Interviewer: A tyrosine sits next to a phenylalanine on one helix of our target, a DUF3849 domain-containing protein from Acutalibacter. We have a 64-residue minibinder against that surface.

The target sequence is: MARQYEEPPIYRQTAQYAIEHGEKDAYFASRKAYEDCKRAIEDSINSHFDGMYLGRECLSEVMEKYGSERVRNVLACTIQHKEWDARFSRSNREWAMKVDTSHMGKEPYQFMCDSHPAVLDGFVSMFRREVLEQGKAQKVAAPAQHKPQERSDDFEL

The starting binder is: HSPREVRVLRREIVRLAALAIRRTRERGDDPSIVIPAIKEIFGDARDNGLSLEEAVDRLERLLR

Modelled complex:
Amino acid sequence: MARQYEEPPIYRQTAQYAIEHGEKDAYFASRKAYEDCKRAIEDSINSHFDGMYLGRECLSEVMEKYGSERVRNVLACTIQHKEWDARFSRSNREWAMKVDTSHMGKEPYQFMCDSHPAVLDGFVSMFRREVLEQGKAQKVAAPAQHKPQERSDDFEL
Amino acid sequence: HSPREVRVLRREIVRLAALAIRRTRERGDDPSIVIPAIKEIFGDARDNGLSLEEAVDRLERLLR
Repeated sequence: MARQYEEPPIYRQTAQYAIEHGEKDAYFASRKAYEDCKRAIEDSINSHFDGMYLGRECLSEVMEKYGSERVRNVLACTIQHKEWDARFSRSNREWAMKVDTSHMGKEPYQFMCDSHPAVLDGFVSMFRREVLEQGKAQKVAAPAQHKPQERSDDFEL
Repeated sequence: HSPREVRVLRREIVRLAALAIRRTRERGDDPSIVIPAIKEIFGDARDNGLSLEEAVDRLERLLR
């Protein structure tokens, strides 16, 4: 039989809840998916960063496998726990602080990306732009794309 | 609570946490689930207003 895997749903209850309700397998599966997701982000960056630019295909590979929510949580968790490293842009740091990652724990080091902060910052900006564009496509079927208006980096997502 | 009562509760918290880990290992289970639960309790007591009595109660539930 061909090996088939599906990414497990995000487990949002505490470890104690999982113990008390017999949900240890769901708890561990979700945490393993976070570890795998962070590693996939790191590997994709390594494969698609040419020393100056990060190719857009690095994001699509990871999002297709893990979904936007798990990717968002790994990225936000990473920025939240790097003591506001100035190599992350102010816009991305402010964005990260708005994401609820409490279910990942107070010290989620195994889920945090270890890529170079400046390159990872670019990956986060690319992610935020992609999610915003997907949101626009869902709300508006029509012609906003022919307007050449620029927006600052301060949009909220 | 008096200062003495606080010291007693803090010692009990440490004792119960160590006991929970030891019992998990004695049962042949992986302590990897119990350790996060203990860290959650300590973090809540430190940061989120969990009383020392509540921390003891939660630790006792881990032992059941």

Where do they meet?

Designer: All structures and effects here come from prediction, with no binding measurements behind them. The binder's second helix lies across the target's A15, I19, K24, Y27 and F28 and reaches a loop at K106. Its third helix meets the target's Q16 and E20. Mutations always refer to the binder, and each variant is compared with the working design, the best so far.

Interviewer: What happens with A55L and D57E?

Designer: Both positions are in helix 3, without steady target contact. The variant underperforms in silico. Neither new residue engages the target, and binder K39 and D44 gain salt bridges to target E107 and K106, so the contacts don't explain the decline.

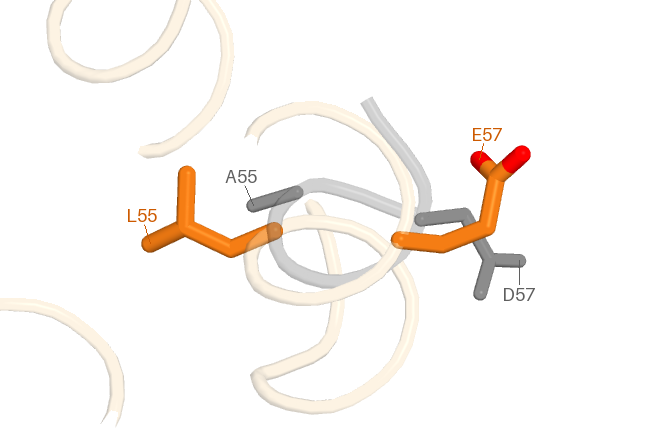
A55L and D57E, with no target residue near enough to draw; close-ups show old side chains gray, new ones orange and target residues blue. Throughout, dashed lines are the polar contacts of just the one model drawn; the description keeps to bonds found in a majority of the models.

Interviewer: And I33M with A37M?

Designer: In helix 2, I33 nestles among the target's A15, I19, K24, Y27 and F28, while A37 lies against A15 and Q16. The pair is expected to reduce affinity sharply. No reliable binding mode emerges; two long methionines may crowd this close-fitting stretch.

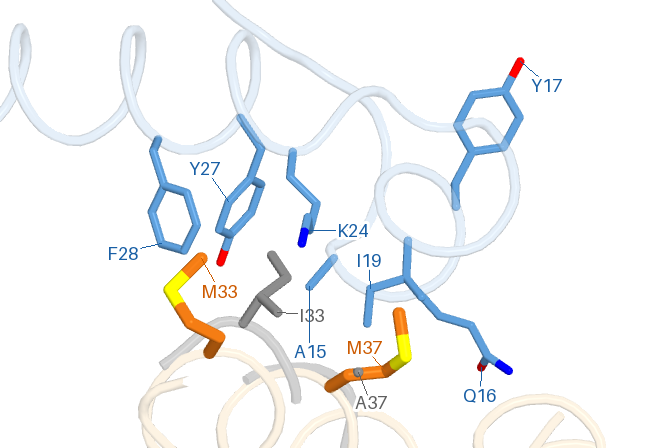
I33M and A37M overlaid on the earlier pose, near target A15, Q16, I19 and Y27.

Interviewer: How about I33Y and R46D?

Designer: Besides that central isoleucine, this replaces a helix 2 arginine that grazes target K106. It underperforms in silico. Y33 keeps only K24 and F28, and D46 has no steady partner. Binder P36 now rests on Y27 and F28, and D44 pairs with K106, but that apparently cannot offset a poorer fit at 33.

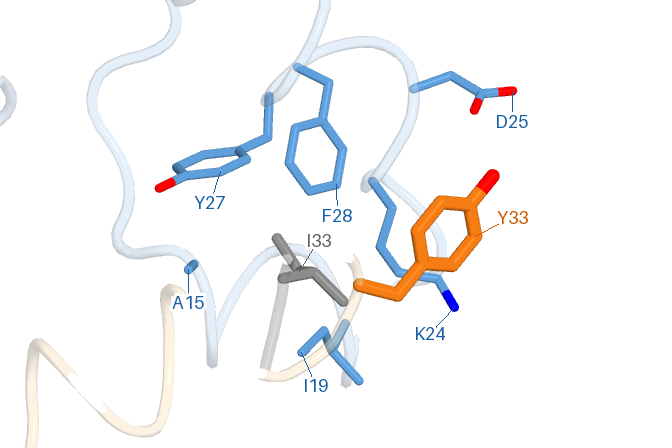
I33Y with target A15, I19, K24, Y27 and F28.

Interviewer: What do S32F and L62F do?

Designer: S32, in helix 2, touches target F28, and L62, in helix 3, leans on Q16. Predicted affinity falls steeply. The binder has no convincing placement, perhaps because one or both rings are too bulky.

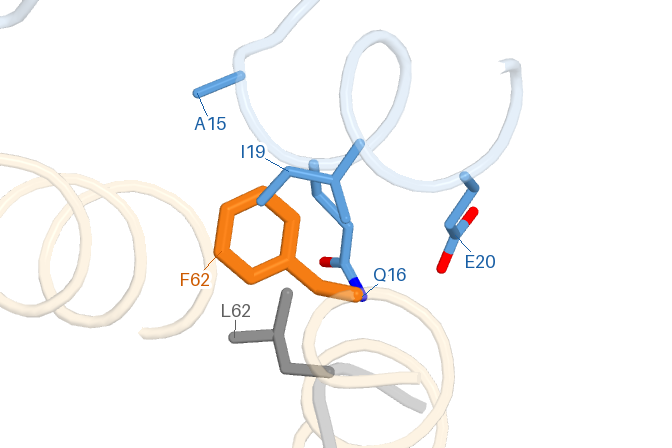
L62F overlaid on the earlier pose, near target A15, Q16, I19 and E20.

Interviewer: Next, S32Q and P36D?

Designer: S32 is that contact with F28, and P36, a turn along, just brushes target A15 and Y27. This variant greatly outperforms the start in silico and becomes the working design. D36 packs against Y27, hydrogen-bonds to it and forms a salt bridge with target R31, while Q32 has no steady contact. A carboxylate suits a neighboring hydroxyl and positive charge, so D36 is the likelier cause, though the mutations aren't tested separately.

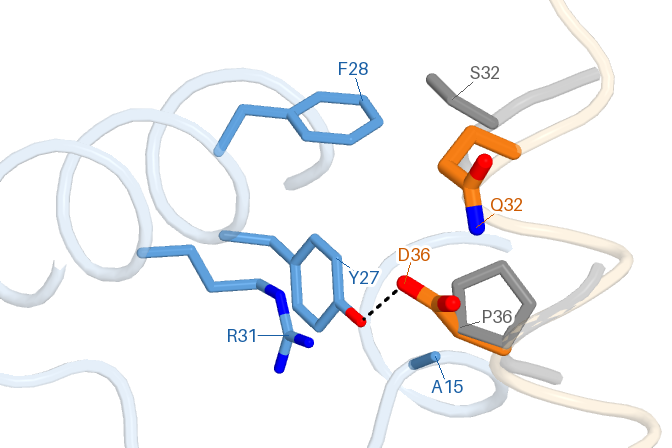
P36D and S32Q with target A15, Y27, F28 and R31.

Interviewer: From there, what about I33E and L62Y?

Designer: I33 still fills its largely hydrophobic patch, and L62 rests on target Q16. A large reduction in affinity is expected. The model cannot place the binder with confidence. Burying a charge at 33 would be costly, and tyrosine may crowd 62.

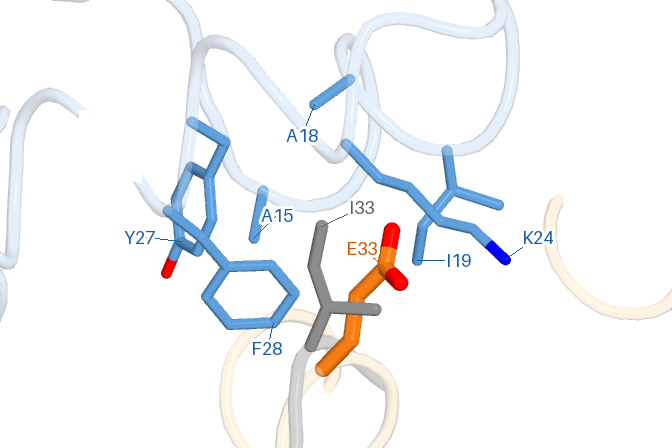
I33E overlaid on the earlier pose, among target A15, I19, K24, Y27 and F28.

Interviewer: And R58Q with R61S?

Designer: In helix 3, R58 hydrogen-bonds to target Q16 through both backbone and side chain, and R61 forms a salt bridge with E20. The variant underperforms badly in silico. Its position becomes uncertain, plausibly because shorter, neutral residues cannot maintain that polar anchor.

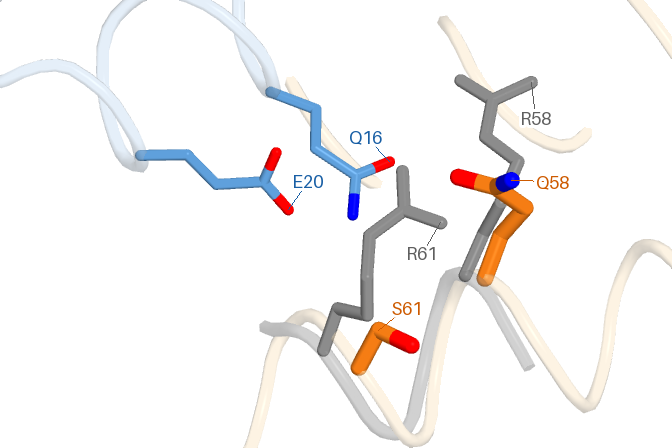
R58Q and R61S overlaid on the earlier pose, beside target Q16 and E20.

Interviewer: How does I33M fare alongside I41P?

Designer: I33 is the central packing residue, whereas I41, further down helix 2, only skims target Q16. Together they are expected to reduce affinity greatly. No dependable complex results. Proline lacks the backbone hydrogen a helix needs and may distort this one, though methionine could contribute too.

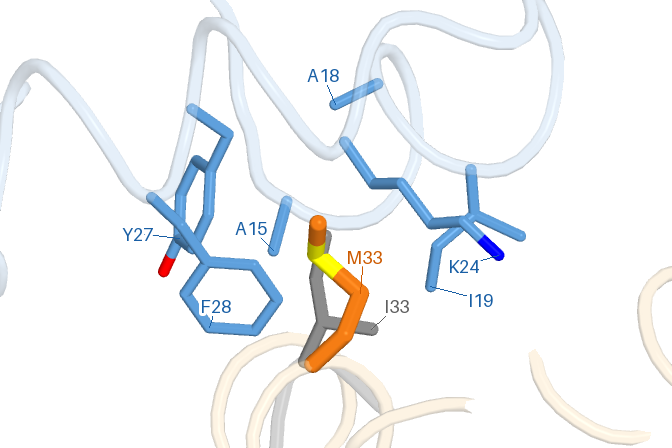
I33M among target A15, A18, I19, K24, Y27 and F28.

Interviewer: And I33M with V34Q?

Designer: V34, next to the central isoleucine, makes glancing contact with target I19. This one underperforms in silico. M33 stays in the patch but trades A15 for A18, and Q34 packs against I19. Flexible methionine may fit less snugly than branched isoleucine, or polar glutamine may suit I19 poorly.

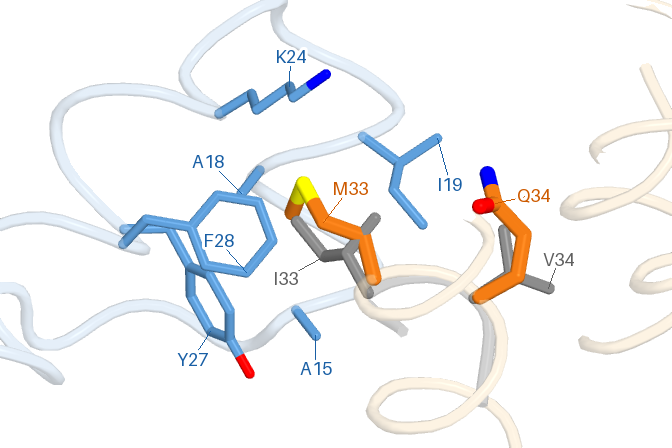
I33M and V34Q with target A15, A18, I19, K24, Y27 and F28.

Interviewer: What about D36L and L62E?

Designer: D36 holds the target's Y27 and R31, and L62 covers Q16. Modelled affinity drops heavily. There is no trustworthy pose to inspect, but leucine cannot make aspartate's polar bonds, and glutamate at 62 might be repelled by target E20.

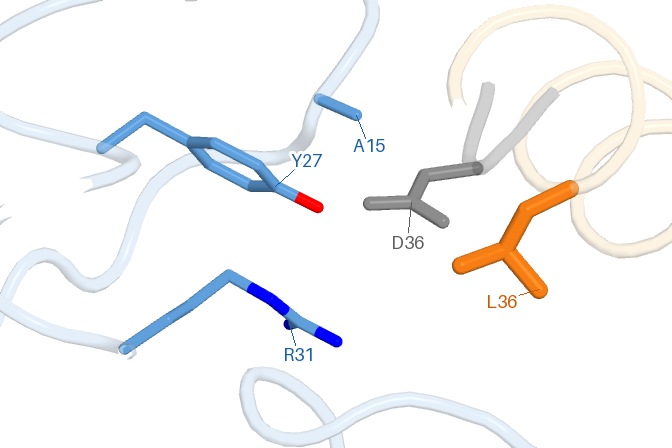
D36L overlaid on the earlier pose, near target A15, Y27 and R31.

Interviewer: Then A37M with L62V?

Designer: Both original residues touch target Q16, and A37 also meets A15. The variant underperforms by a wide margin in silico. M37 shifts to Q16 and I19, V62 hardly reaches either, and binder R58 loses its hydrogen bonds to Q16, although D29 gains a salt bridge to target K24. Growing one side chain and shrinking the other probably upsets the fit around Q16.

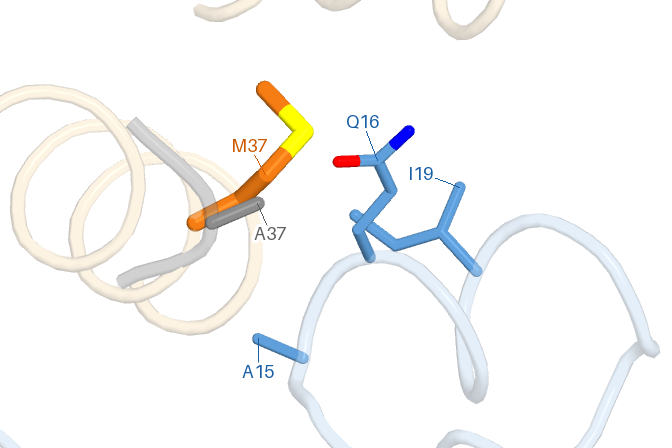
A37M with target A15, Q16 and I19.

Interviewer: What comes of V8R and G43Y?

Designer: V8, in helix 1, has no steady target contact, and G43, in helix 2, scarcely touches K106. The pair is expected to enhance affinity, and both mutations join the working design. Y43 lies against the target loop's K106 and E107 and hydrogen-bonds to E107, while R8 stays out of the interface. Tyrosine probably adds surface that glycine cannot supply, though its effect isn't isolated.

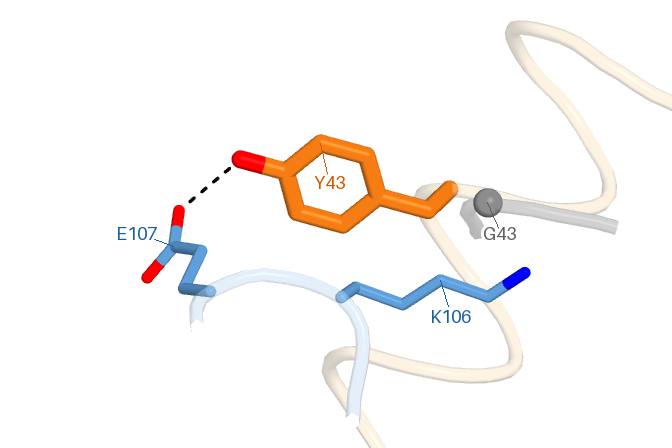
G43Y beside target K106 and E107.

Interviewer: And R58Y with R61E?

Designer: These are the arginines bonded to target Q16 and E20. In silico, the variant underperforms severely. It finds no well-defined placement. Reversing the charge at 61 would set one glutamate against another, and tyrosine may not reproduce arginine's bonding.

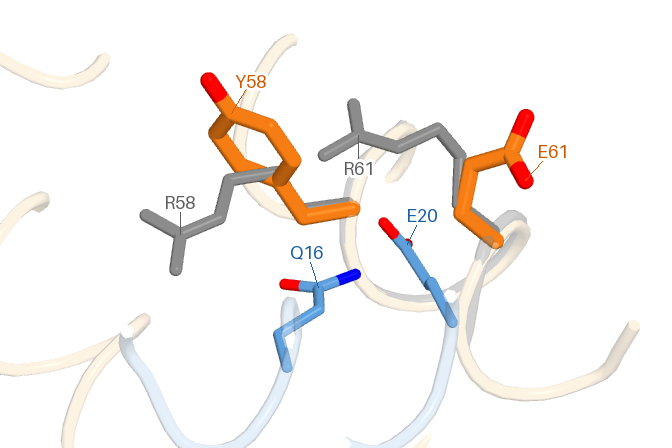
R58Y and R61E overlaid on the earlier pose, near target Q16 and E20.

Interviewer: What about I33Y with K39R?

Designer: I33 occupies its usual patch, and in this working design K39, on helix 2, packs against target E107 and forms a salt bridge with it. Affinity is expected to fall substantially. Y33 loses A15, R39 has no steady contact, and binder D44 loses its bridge to K106, while D30 picks up F28. The larger ring may shift the helix, or arginine may have the wrong geometry despite keeping the charge.

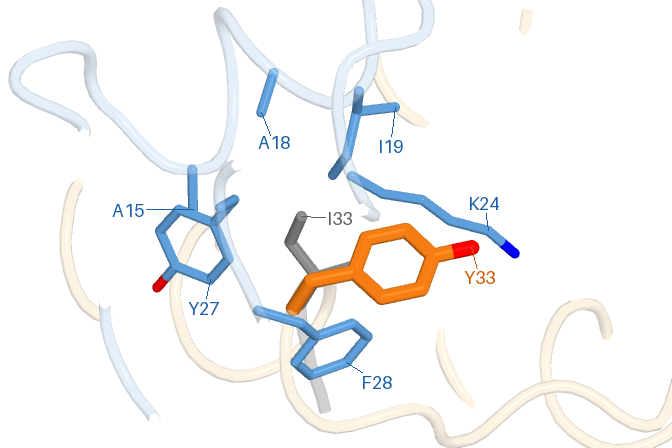
I33Y among target A15, A18, I19, K24, Y27 and F28.

Interviewer: How do V34L and R58A compare?

Designer: V34 lightly touches target I19, and R58 bonds to Q16. They leave the variant far behind the working design in silico. The docking is unresolved. Alanine removes a hydrogen-bonding side chain, and leucine may add crowding near I19.

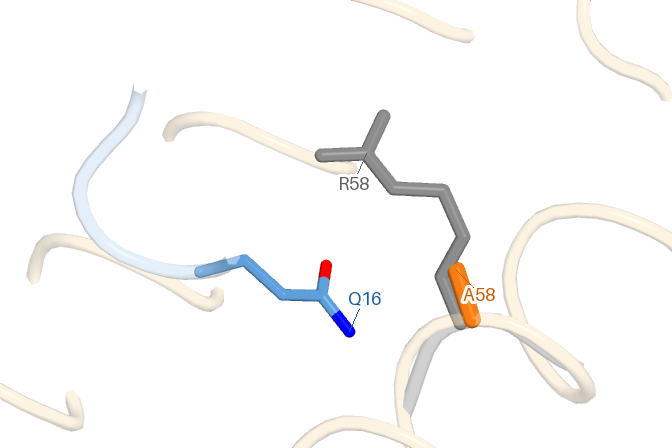
R58A overlaid on the earlier pose, beside target Q16.

Interviewer: And I33P with D44L?

Designer: Along with the central isoleucine, this replaces helix 2's salt bridge to target K106. The prediction is a major loss of affinity. P33 misses A15 and F28, L44 has no steady partner, and binder K39 loses its bridge to E107, though V34 now packs on I19. The helix seems loosened at both the patch and the loop.

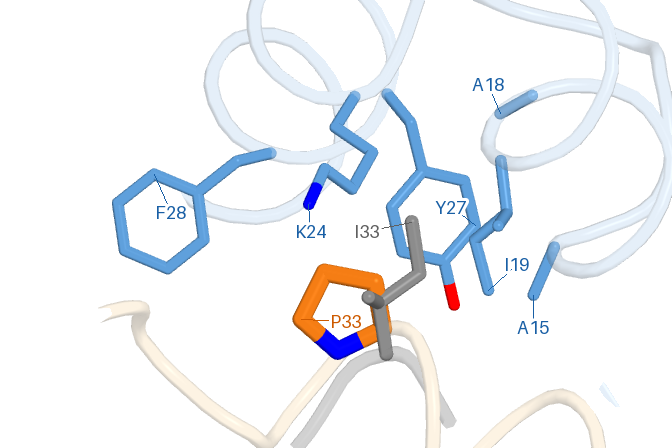
I33P with target A15, I19, K24, Y27 and F28.

Interviewer: What happens with R58K and L62K?

Designer: Both originals engage target Q16, by hydrogen bonding and packing respectively. The variant underperforms in silico. K58 loses steady contact, while K62 bonds to Q16 and takes over the E20 salt bridge from binder R61. Binder D29, D30 and E40 gain contacts with K24, F28 and Q16, respectively, but the rearrangement apparently doesn't repay what the arginines lose.

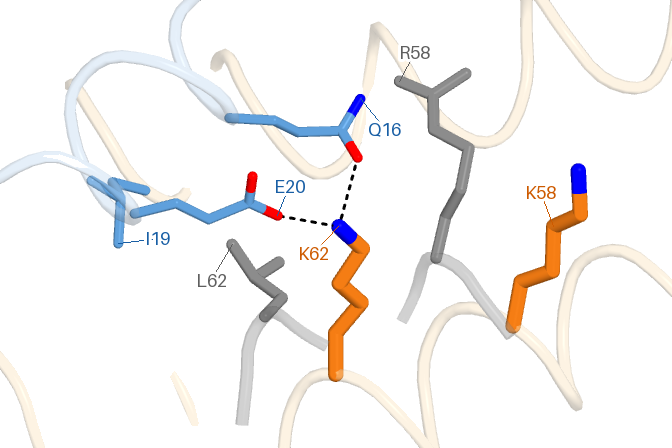
L62K and R58K with target Q16, I19 and E20.

Interviewer: How about Y43F and R61H?

Designer: Y43 contacts target K106 and E107, and R61 pairs with E20. These mutations are expected to reduce affinity. F43 retains only K106, H61 merely grazes Q16 and E20, and the salt bridges from binder K39 and D44 disappear, while Q32 gains F28. The missing hydroxyl and histidine's shorter, mostly neutral side chain could each be responsible.

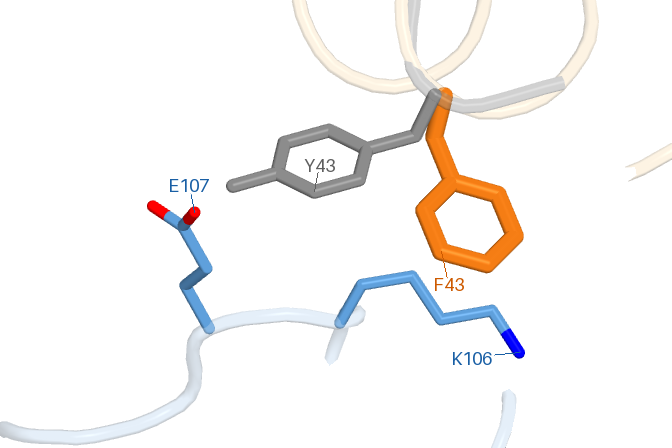
Y43F beside target K106 and E107.

Interviewer: And I41Q with R58A?

Designer: I41 skims target Q16, and R58 hydrogen-bonds to it. The variant strongly underperforms in silico. Q41 is still a marginal contact, and A58 keeps only the backbone hydrogen bond. That suggests the arginine side chain matters, though glutamine at 41 might also weaken the binder's own packing.

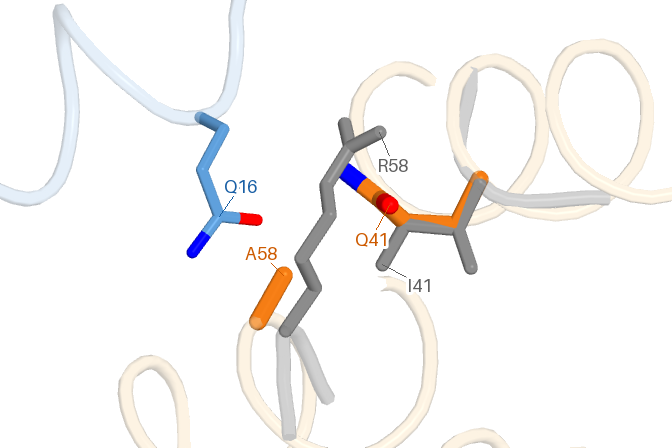
R58A and I41Q beside target Q16.

Interviewer: Which design comes out best overall?

Designer: The one carrying V8R, S32Q, P36D and G43Y. It far outperforms the start in silico, with a confidently predicted interface.

Its sequence is: HSPREVRRLRREIVRLAALAIRRTRERGDDPQIVIDAIKEIFYDARDNGLSLEEAVDRLERLLR

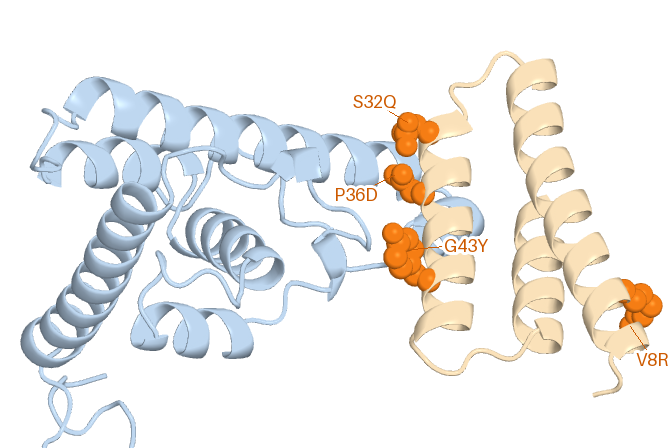
The final complex, target pale blue and binder pale orange, with side chains that differ from the start as orange spheres.

Interviewer: So what does this target want from a binder?

Designer: Mutations came in pairs, so individual preferences are inferences. The predictions favor a branched hydrophobic residue, I33, against the target's A15, I19, K24, Y27 and F28, with small A37 beside A15 and Q16. Around that center they favor matched polar groups: D36 for target Y27 and R31, and E40 for the backbone of A15 and Q16. The target's K106 and E107 loop suits a ring with a hydroxyl, Y43, flanked by the charges of K39 and D44. On helix 3, the predictions favor arginines at 58 and 61 for Q16 and E20, and leucine at 62.

They disfavor aromatic, charged or flexible replacements at 33, bulk at 37, rings at 62, new prolines in helix 2, and losing either of those arginines. Extra salt bridges alone are no assurance of better predicted affinity.